Client: A helical glutamine on my target meets the backbone of my nanobody's first binding loop. What surrounds it? The target is ArsD, the arsenical resistance operon trans-acting repressor from Desulfocurvibacter africanus, or possibly one domain of it.

Target sequence: MPNVIIDLYIPHASCPCSPARNDPKADRFNTLLLDLKEQRPGLAYRVFALNTHFAMFKTNLQVAAVLRDEGHDALPLIFVEGELRFKGSYPVREELEAVLNERENTGRLGA

Starting nanobody: DVQLQASGGGSVQAGGSLRLSCVASQNVVRFYALGWYRQVPGSQRERVALILNEMIFYAGSVEGRFTISRDNAKNSIYLQMNNLKPEDSAVYYCRAADYGSYWGQGTQVTVSS

Consultant: Numbering each chain sequentially, that glutamine is Q62. Nearby, the nanobody's Y32 in CDR1 hydrogen-bonds to the target's strand residues D7 and Y9. CDR2 covers target I5, while CDR3 runs along the target from E81 to L84. All structures and binding effects here are computed rather than measured, so they may be mistaken.

Client: Take the starting nanobody as the working design, the one each mutant is built on and compared with. How does R30S+Y32R+R95K fare?

Consultant: It underperforms badly in silico, with no reliable placement on the target. Y32 had rested against target N60, Q62, F79 and G82 besides bonding to D7 and Y9, and a flexible, charged arginine may fill that space poorly. R95 in CDR3 also had a bond to the target's E81 backbone, so the blame cannot be assigned.

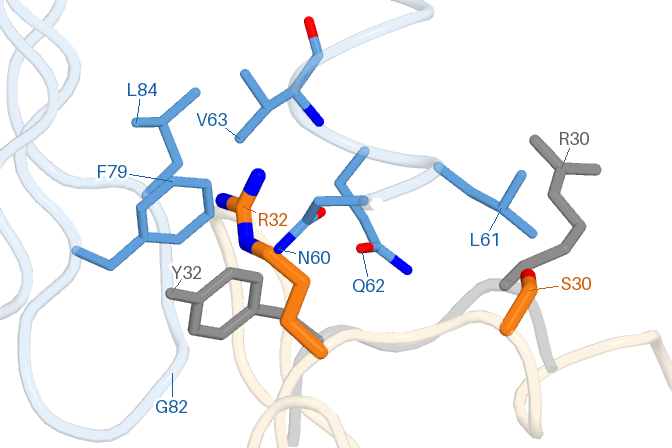
Y32R and R30S overlaid on the working design's pose near target N60, Q62 and F79, with old side chains gray, new ones orange and target residues blue. Each close-up shows one of several predicted models, with close polar atoms joined by dashes; the discussion ignores those that don't recur across predictions.

Client: What about R30N+A97F+G100H?

Consultant: Predicted affinity falls sharply, and the docking is uncertain. A97 in CDR3 lay against target G82 and E83, where phenylalanine may lack room, though either accompanying mutation could contribute.

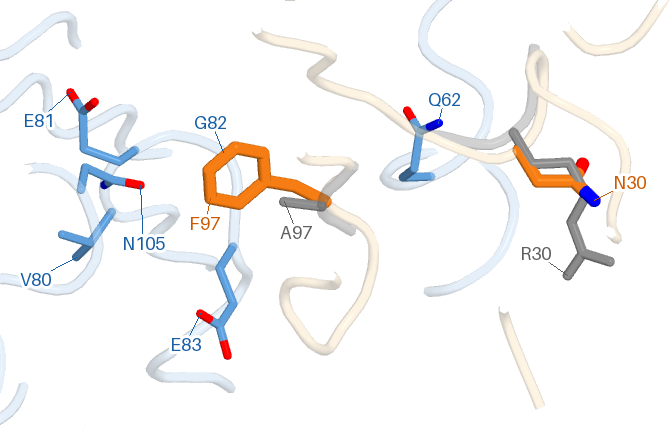
A97F and R30N overlaid on the working design's pose, with target Q62, G82 and E83.

Client: And Y32Q+L52H+R95N?

Consultant: This is a far poorer predicted binder, without a trustworthy bound structure. It removes the Y32 ring, puts a polar group where L52 in CDR2 covered target I5, and shortens the side chain that reached the E81 backbone. Any of these could matter.

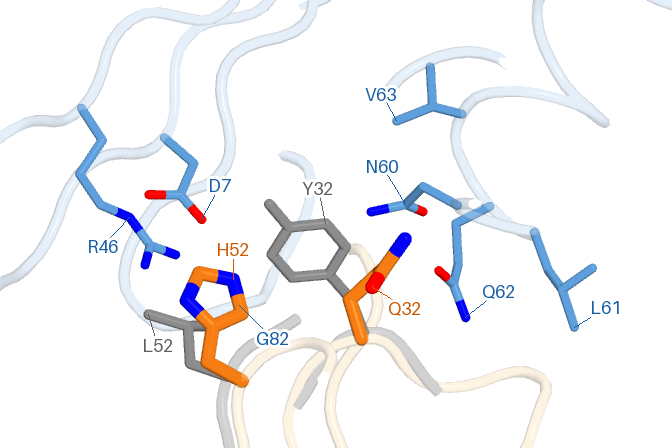
Y32Q and L52H overlaid on the working design's pose, with target D7, R46 and Q62.

Client: What does F57Y do in CDR2?

Consultant: The modelled interaction gets stronger, so this becomes the working design. Both rings lie against target I5. The added hydroxyl might suit a partly exposed spot, but no new contact explains the gain.

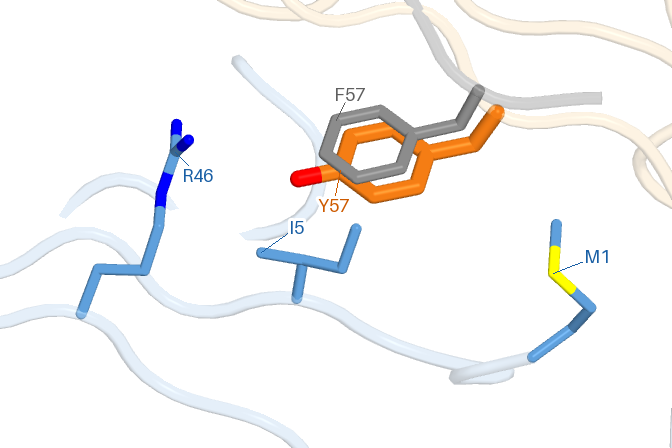
F57Y beside target M1, I5 and R46.

Client: What happens with G100H alone, in CDR3?

Consultant: It is predicted to be deleterious. Histidine, like glycine, only grazes target E83, but the neighbors shift. The nanobody's S101 gains a backbone bond to E83, while A97 loses contact there, R30 and Y99 lose their bonds to Q62, and R95 nears the target's similarly charged R103. Glycine may permit a loop shape that histidine disturbs.

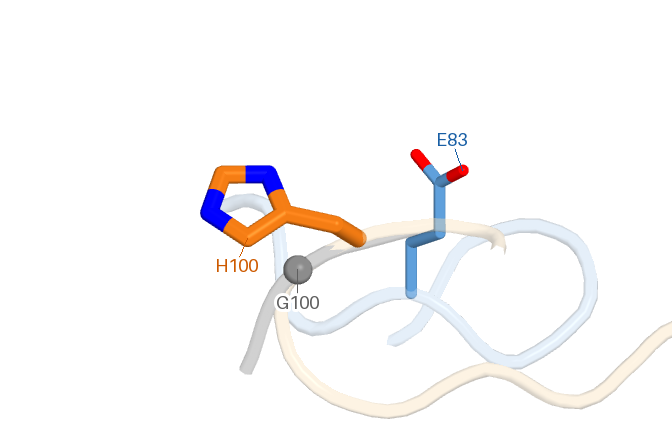
G100H beside target E83.

Client: How about R30S+Y32V+S101R?

Consultant: Predicted affinity falls. S30 keeps the backbone bond to target Q62, and V32 still touches Q62, F79 and G82, but valine cannot hydrogen-bond to D7 or Y9. R101 in CDR3 forms salt bridges with target E83, E102 and E104, though it also approaches the positive R85. I suspect the missing tyrosine outweighs those new pairings.

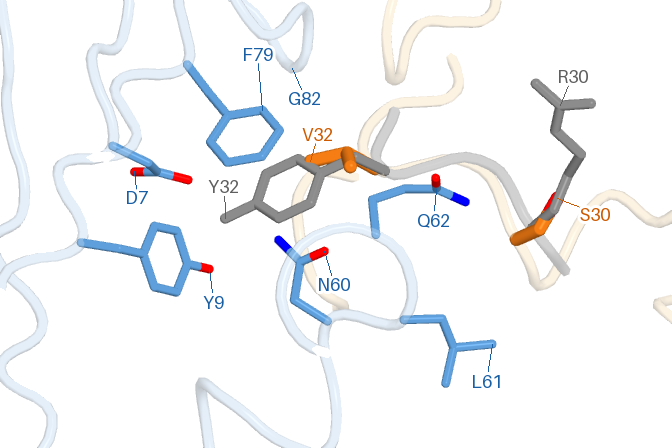
Y32V and R30S among target D7, Y9, Q62 and F79.

Client: What is the outcome for L52Y+D98H+S101V?

Consultant: The modelled interaction gets much weaker, and no dependable arrangement emerges. Tyrosine may be too bulky for leucine's place against target I5. D98 in CDR3 had paired backbone to backbone with target L84, and changes at 98 and 101 could unsettle that stretch.

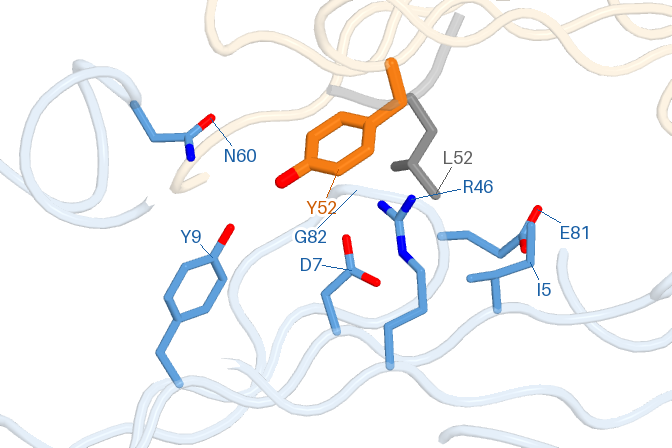
L52Y overlaid on the working design's pose, with target I5, D7 and R46.

Client: And Y99L, in CDR3?

Consultant: It is predicted to be neutral, so the working design keeps tyrosine. Leucine holds on to target L84 but gives up the contacts with V66 and Q62, including a bond to the Q62 backbone. Elsewhere, the nanobody's Y57 gains a hydrogen bond to target R46. Either that compensates, or the tyrosine contributes less than its contacts suggest.

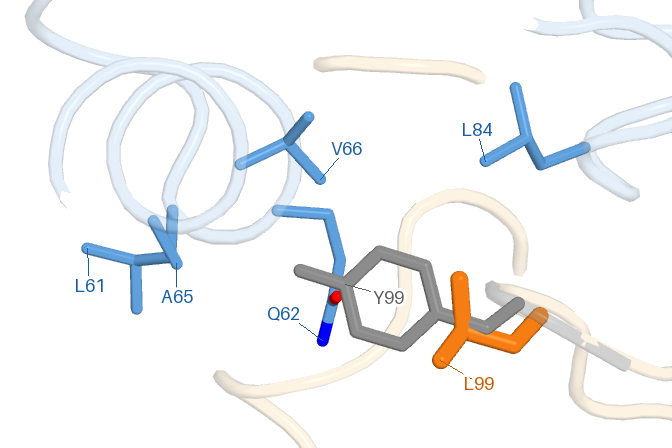
Y99L near target Q62, V66 and L84.

Client: What does R95Y do by itself?

Consultant: It underperforms by a wide margin in silico and has no convincing docked position. Arginine lay along target E81 and donated a hydrogen bond to its backbone. A rigid, uncharged ring probably cannot match that reach or complement the acidic surroundings. The earlier mutants that changed R95 may have suffered partly for related reasons.

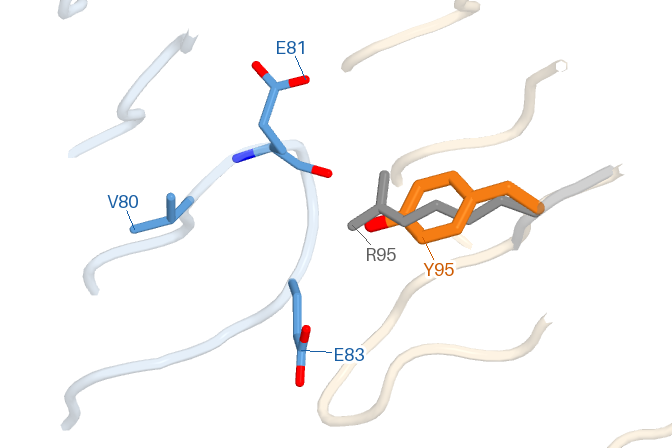
R95Y overlaid on the working design's pose, with target V80, E81 and E83.

Client: How does L52I+D98N compare?

Consultant: It outperforms the working design in silico and replaces it. I52 keeps the contact with target I5 and adds E81. N98 preserves the backbone pairing with L84, although it no longer leans on Q62. The nanobody's V29 gains a backbone bond to Q62, while A33 loses contact with G82. A better fit at 52 or less negative charge near target E83 could be responsible, and the pair does not separate them.

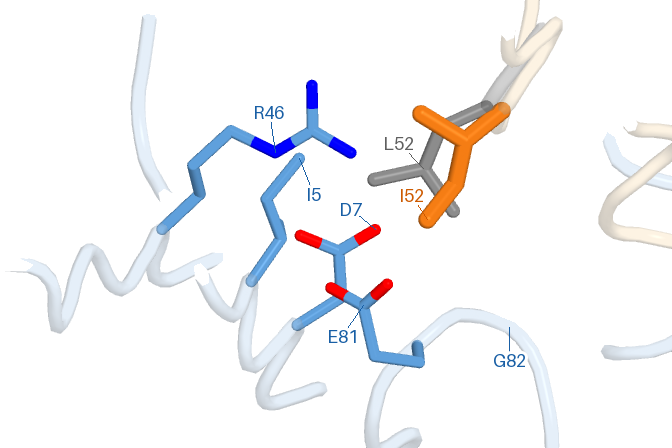
L52I near target I5, E81 and G82.

Client: What about L50E+Y57F+Y58W, all in CDR2?

Consultant: Predicted affinity drops steeply, leaving the binding geometry unresolved. L50 only brushed target I5 and E81, but a glutamate there could be repelled by E81. Y57F reverses an earlier predicted gain, and Y58 had no consistent target contact, so any effect of tryptophan may be indirect.

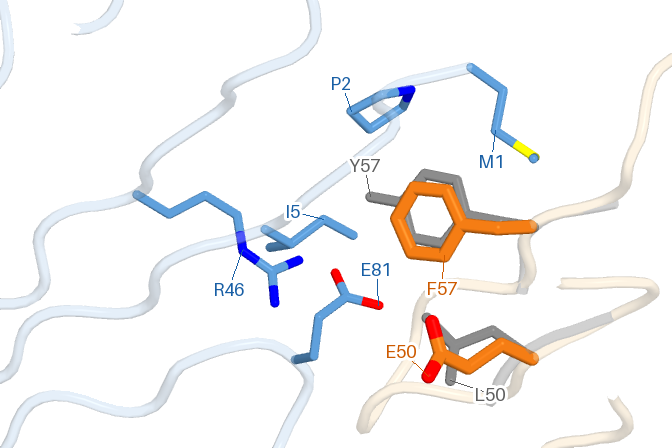
Y57F and L50E overlaid on the working design's pose, with target I5, R46 and E81.

Client: And R30L+Y57H?

Consultant: The modelled interaction is about as strong as before, and neither mutation is carried forward. L30 still bonds to target Q62 through its backbone, which needs no particular side chain. H57 rests on I5 as tyrosine did, suggesting that another polar ring can serve there.

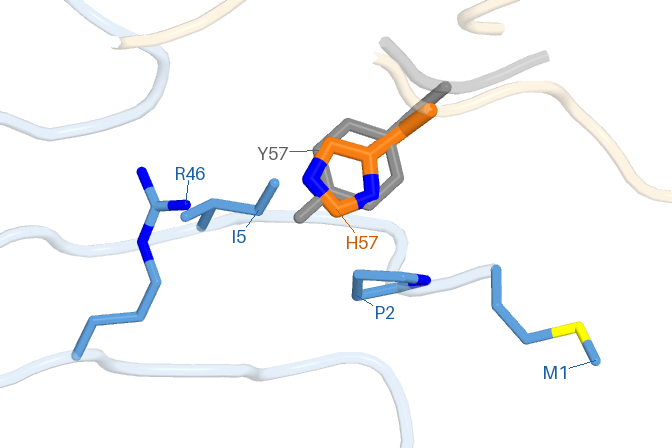
Y57H beside target M1, P2, I5 and R46.

Client: What comes of Y99R?

Consultant: It is a poorer predicted binder. Arginine merely skims target Q62, E83 and L84, and the nanobody's V29 and Y32 lose contacts with Q62, despite a new bond from S101 to E83. Leucine also shed contacts here without a penalty, so the trouble may be a long, positive side chain beside the nonpolar V66 and L84.

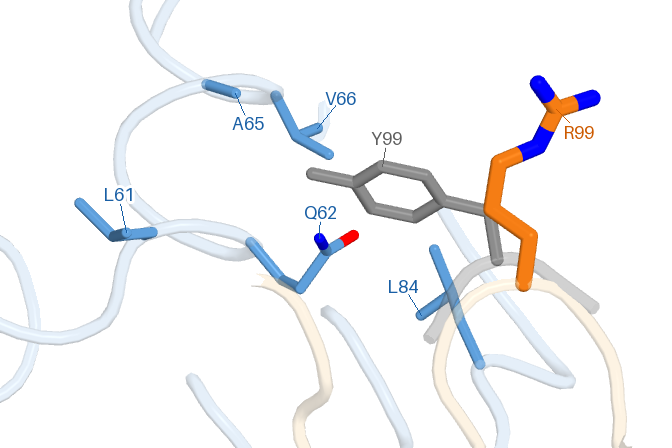
Y99R near target Q62, V66 and L84.

Client: How does Y32L+A97L+S101Y do?

Consultant: It is predicted to be strongly deleterious, and the complex cannot be modelled with confidence. Leucine at 32 has no hydroxyl for target D7 and Y9, while the larger residues at 97 and 101 may crowd G82 and E83. Their individual shares are unknown.

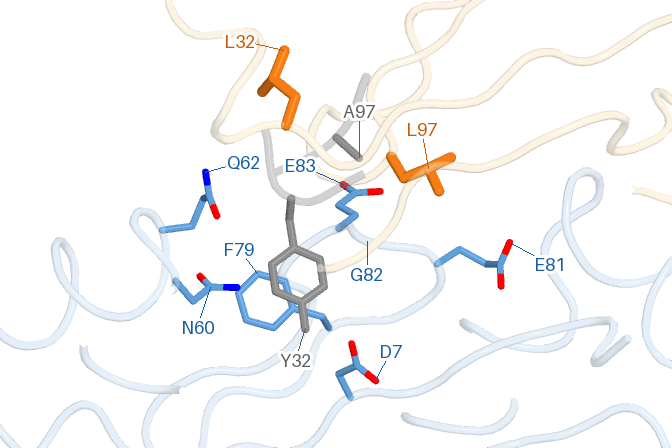
Y32L and A97L overlaid on the working design's pose, with target D7, F79, G82 and E83.

Client: What about V29P+F31I+I52G?

Consultant: The modelled interaction weakens greatly, with no credible fit to the target. V29 touched target L61 and bonded to Q62 through its backbone, which proline constrains and deprives of an amide hydrogen. Glycine at 52 removes the side chain covering I5 and E81. F31 made little contact but might help shape CDR1.

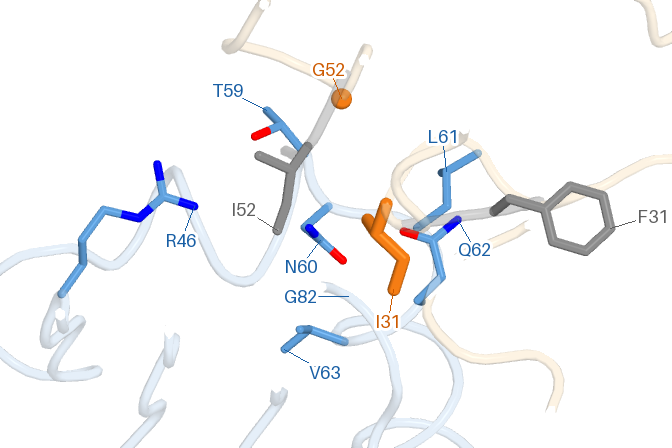
I52G and F31I overlaid on the working design's pose, with target R46, N60 and Q62.

Client: And V29S+A33G+N53S?

Consultant: Predicted affinity rises, making this the working design. S29 gives up target L61 but keeps the backbone bond to Q62. G33 in CDR1 only grazes G82, and S53 in CDR2 retains the bond to N60 while losing the one to Y9. The nanobody's R95 and A97 lose some packing, but its framework R47 and nearby L50 gain contact with target M1, and R47 bonds to the N3 backbone. The smaller side chains may together let the nanobody settle toward the target's N-terminus.

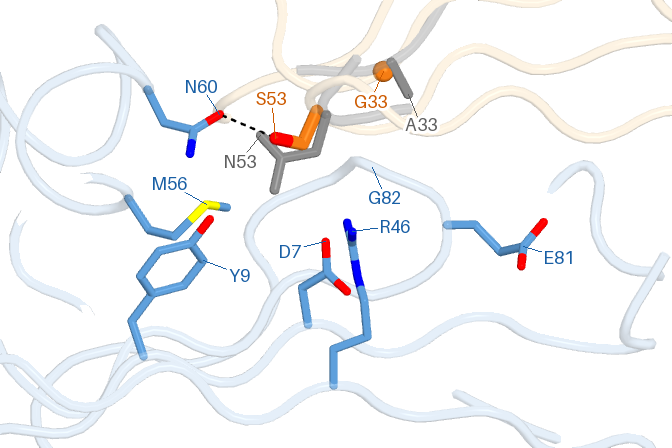
N53S and A33G near target Y9, N60 and G82.

Client: What is the effect of R30Y+Y99D?

Consultant: Predicted affinity is essentially unchanged, so the working design stands. Y30 trades the backbone bond to target Q62 for contact with L61. D99 makes only glancing contact with Q62, E83 and L84, and the nanobody's S101 gains a bond to E83. Gains may offset losses, but position 99 evidently need not be nonpolar in this combination.

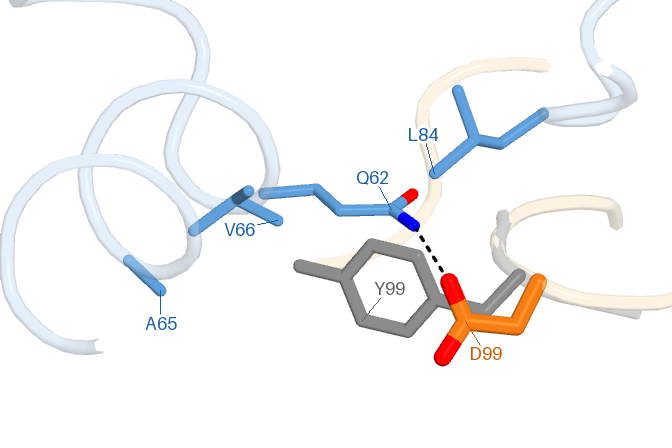
Y99D near target Q62, V66 and L84.

Client: Which design comes out best overall?

Consultant: The one carrying V29S+A33G+L52I+N53S+F57Y+D98N. It is a far better predicted binder than the starting nanobody, and its interface is modelled with confidence.

Final nanobody: DVQLQASGGGSVQAGGSLRLSCVASQNVSRFYGLGWYRQVPGSQRERVALIISEMIYYAGSVEGRFTISRDNAKNSIYLQMNNLKPEDSAVYYCRAANYGSYWGQGTQVTVSS

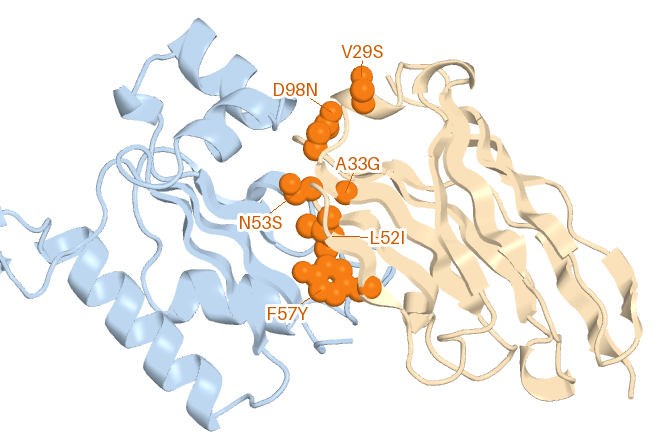
The whole final complex, with the target pale blue, the nanobody pale orange and the side chains that differ from the start as orange spheres.

Client: So what does this target want from a binder?

Consultant: The predictions favor tyrosine at nanobody position 32, bonding to target D7 and Y9 while its ring meets F79 and G82. Every mutant replacing it underperforms, though each carries other mutations too. They also favor arginine at 95, reaching the E81 backbone. Target Q62 is held largely by the CDR1 backbone and L84 by the backbone at 98, so loop shape probably matters in both places.

Over target I5, the preferred residues are an aliphatic one such as isoleucine at 52 and a polar ring such as tyrosine at 57. Asparagine at 98 is favored in combination with I52, and small residues at 29, 33 and 53 are favored as a set. Framework R47 forms a salt bridge with target E81 and engages the N-terminus, though no mutant probes its importance. Positions 30 and 99 appear more tolerant.

The single mutants argue against tyrosine at 95, arginine at 99 and histidine in place of G100. Less certainly, the combined mutants argue against bulk at 97, a ring or glycine at 52, proline at 29 and an acid at 50 facing target E81.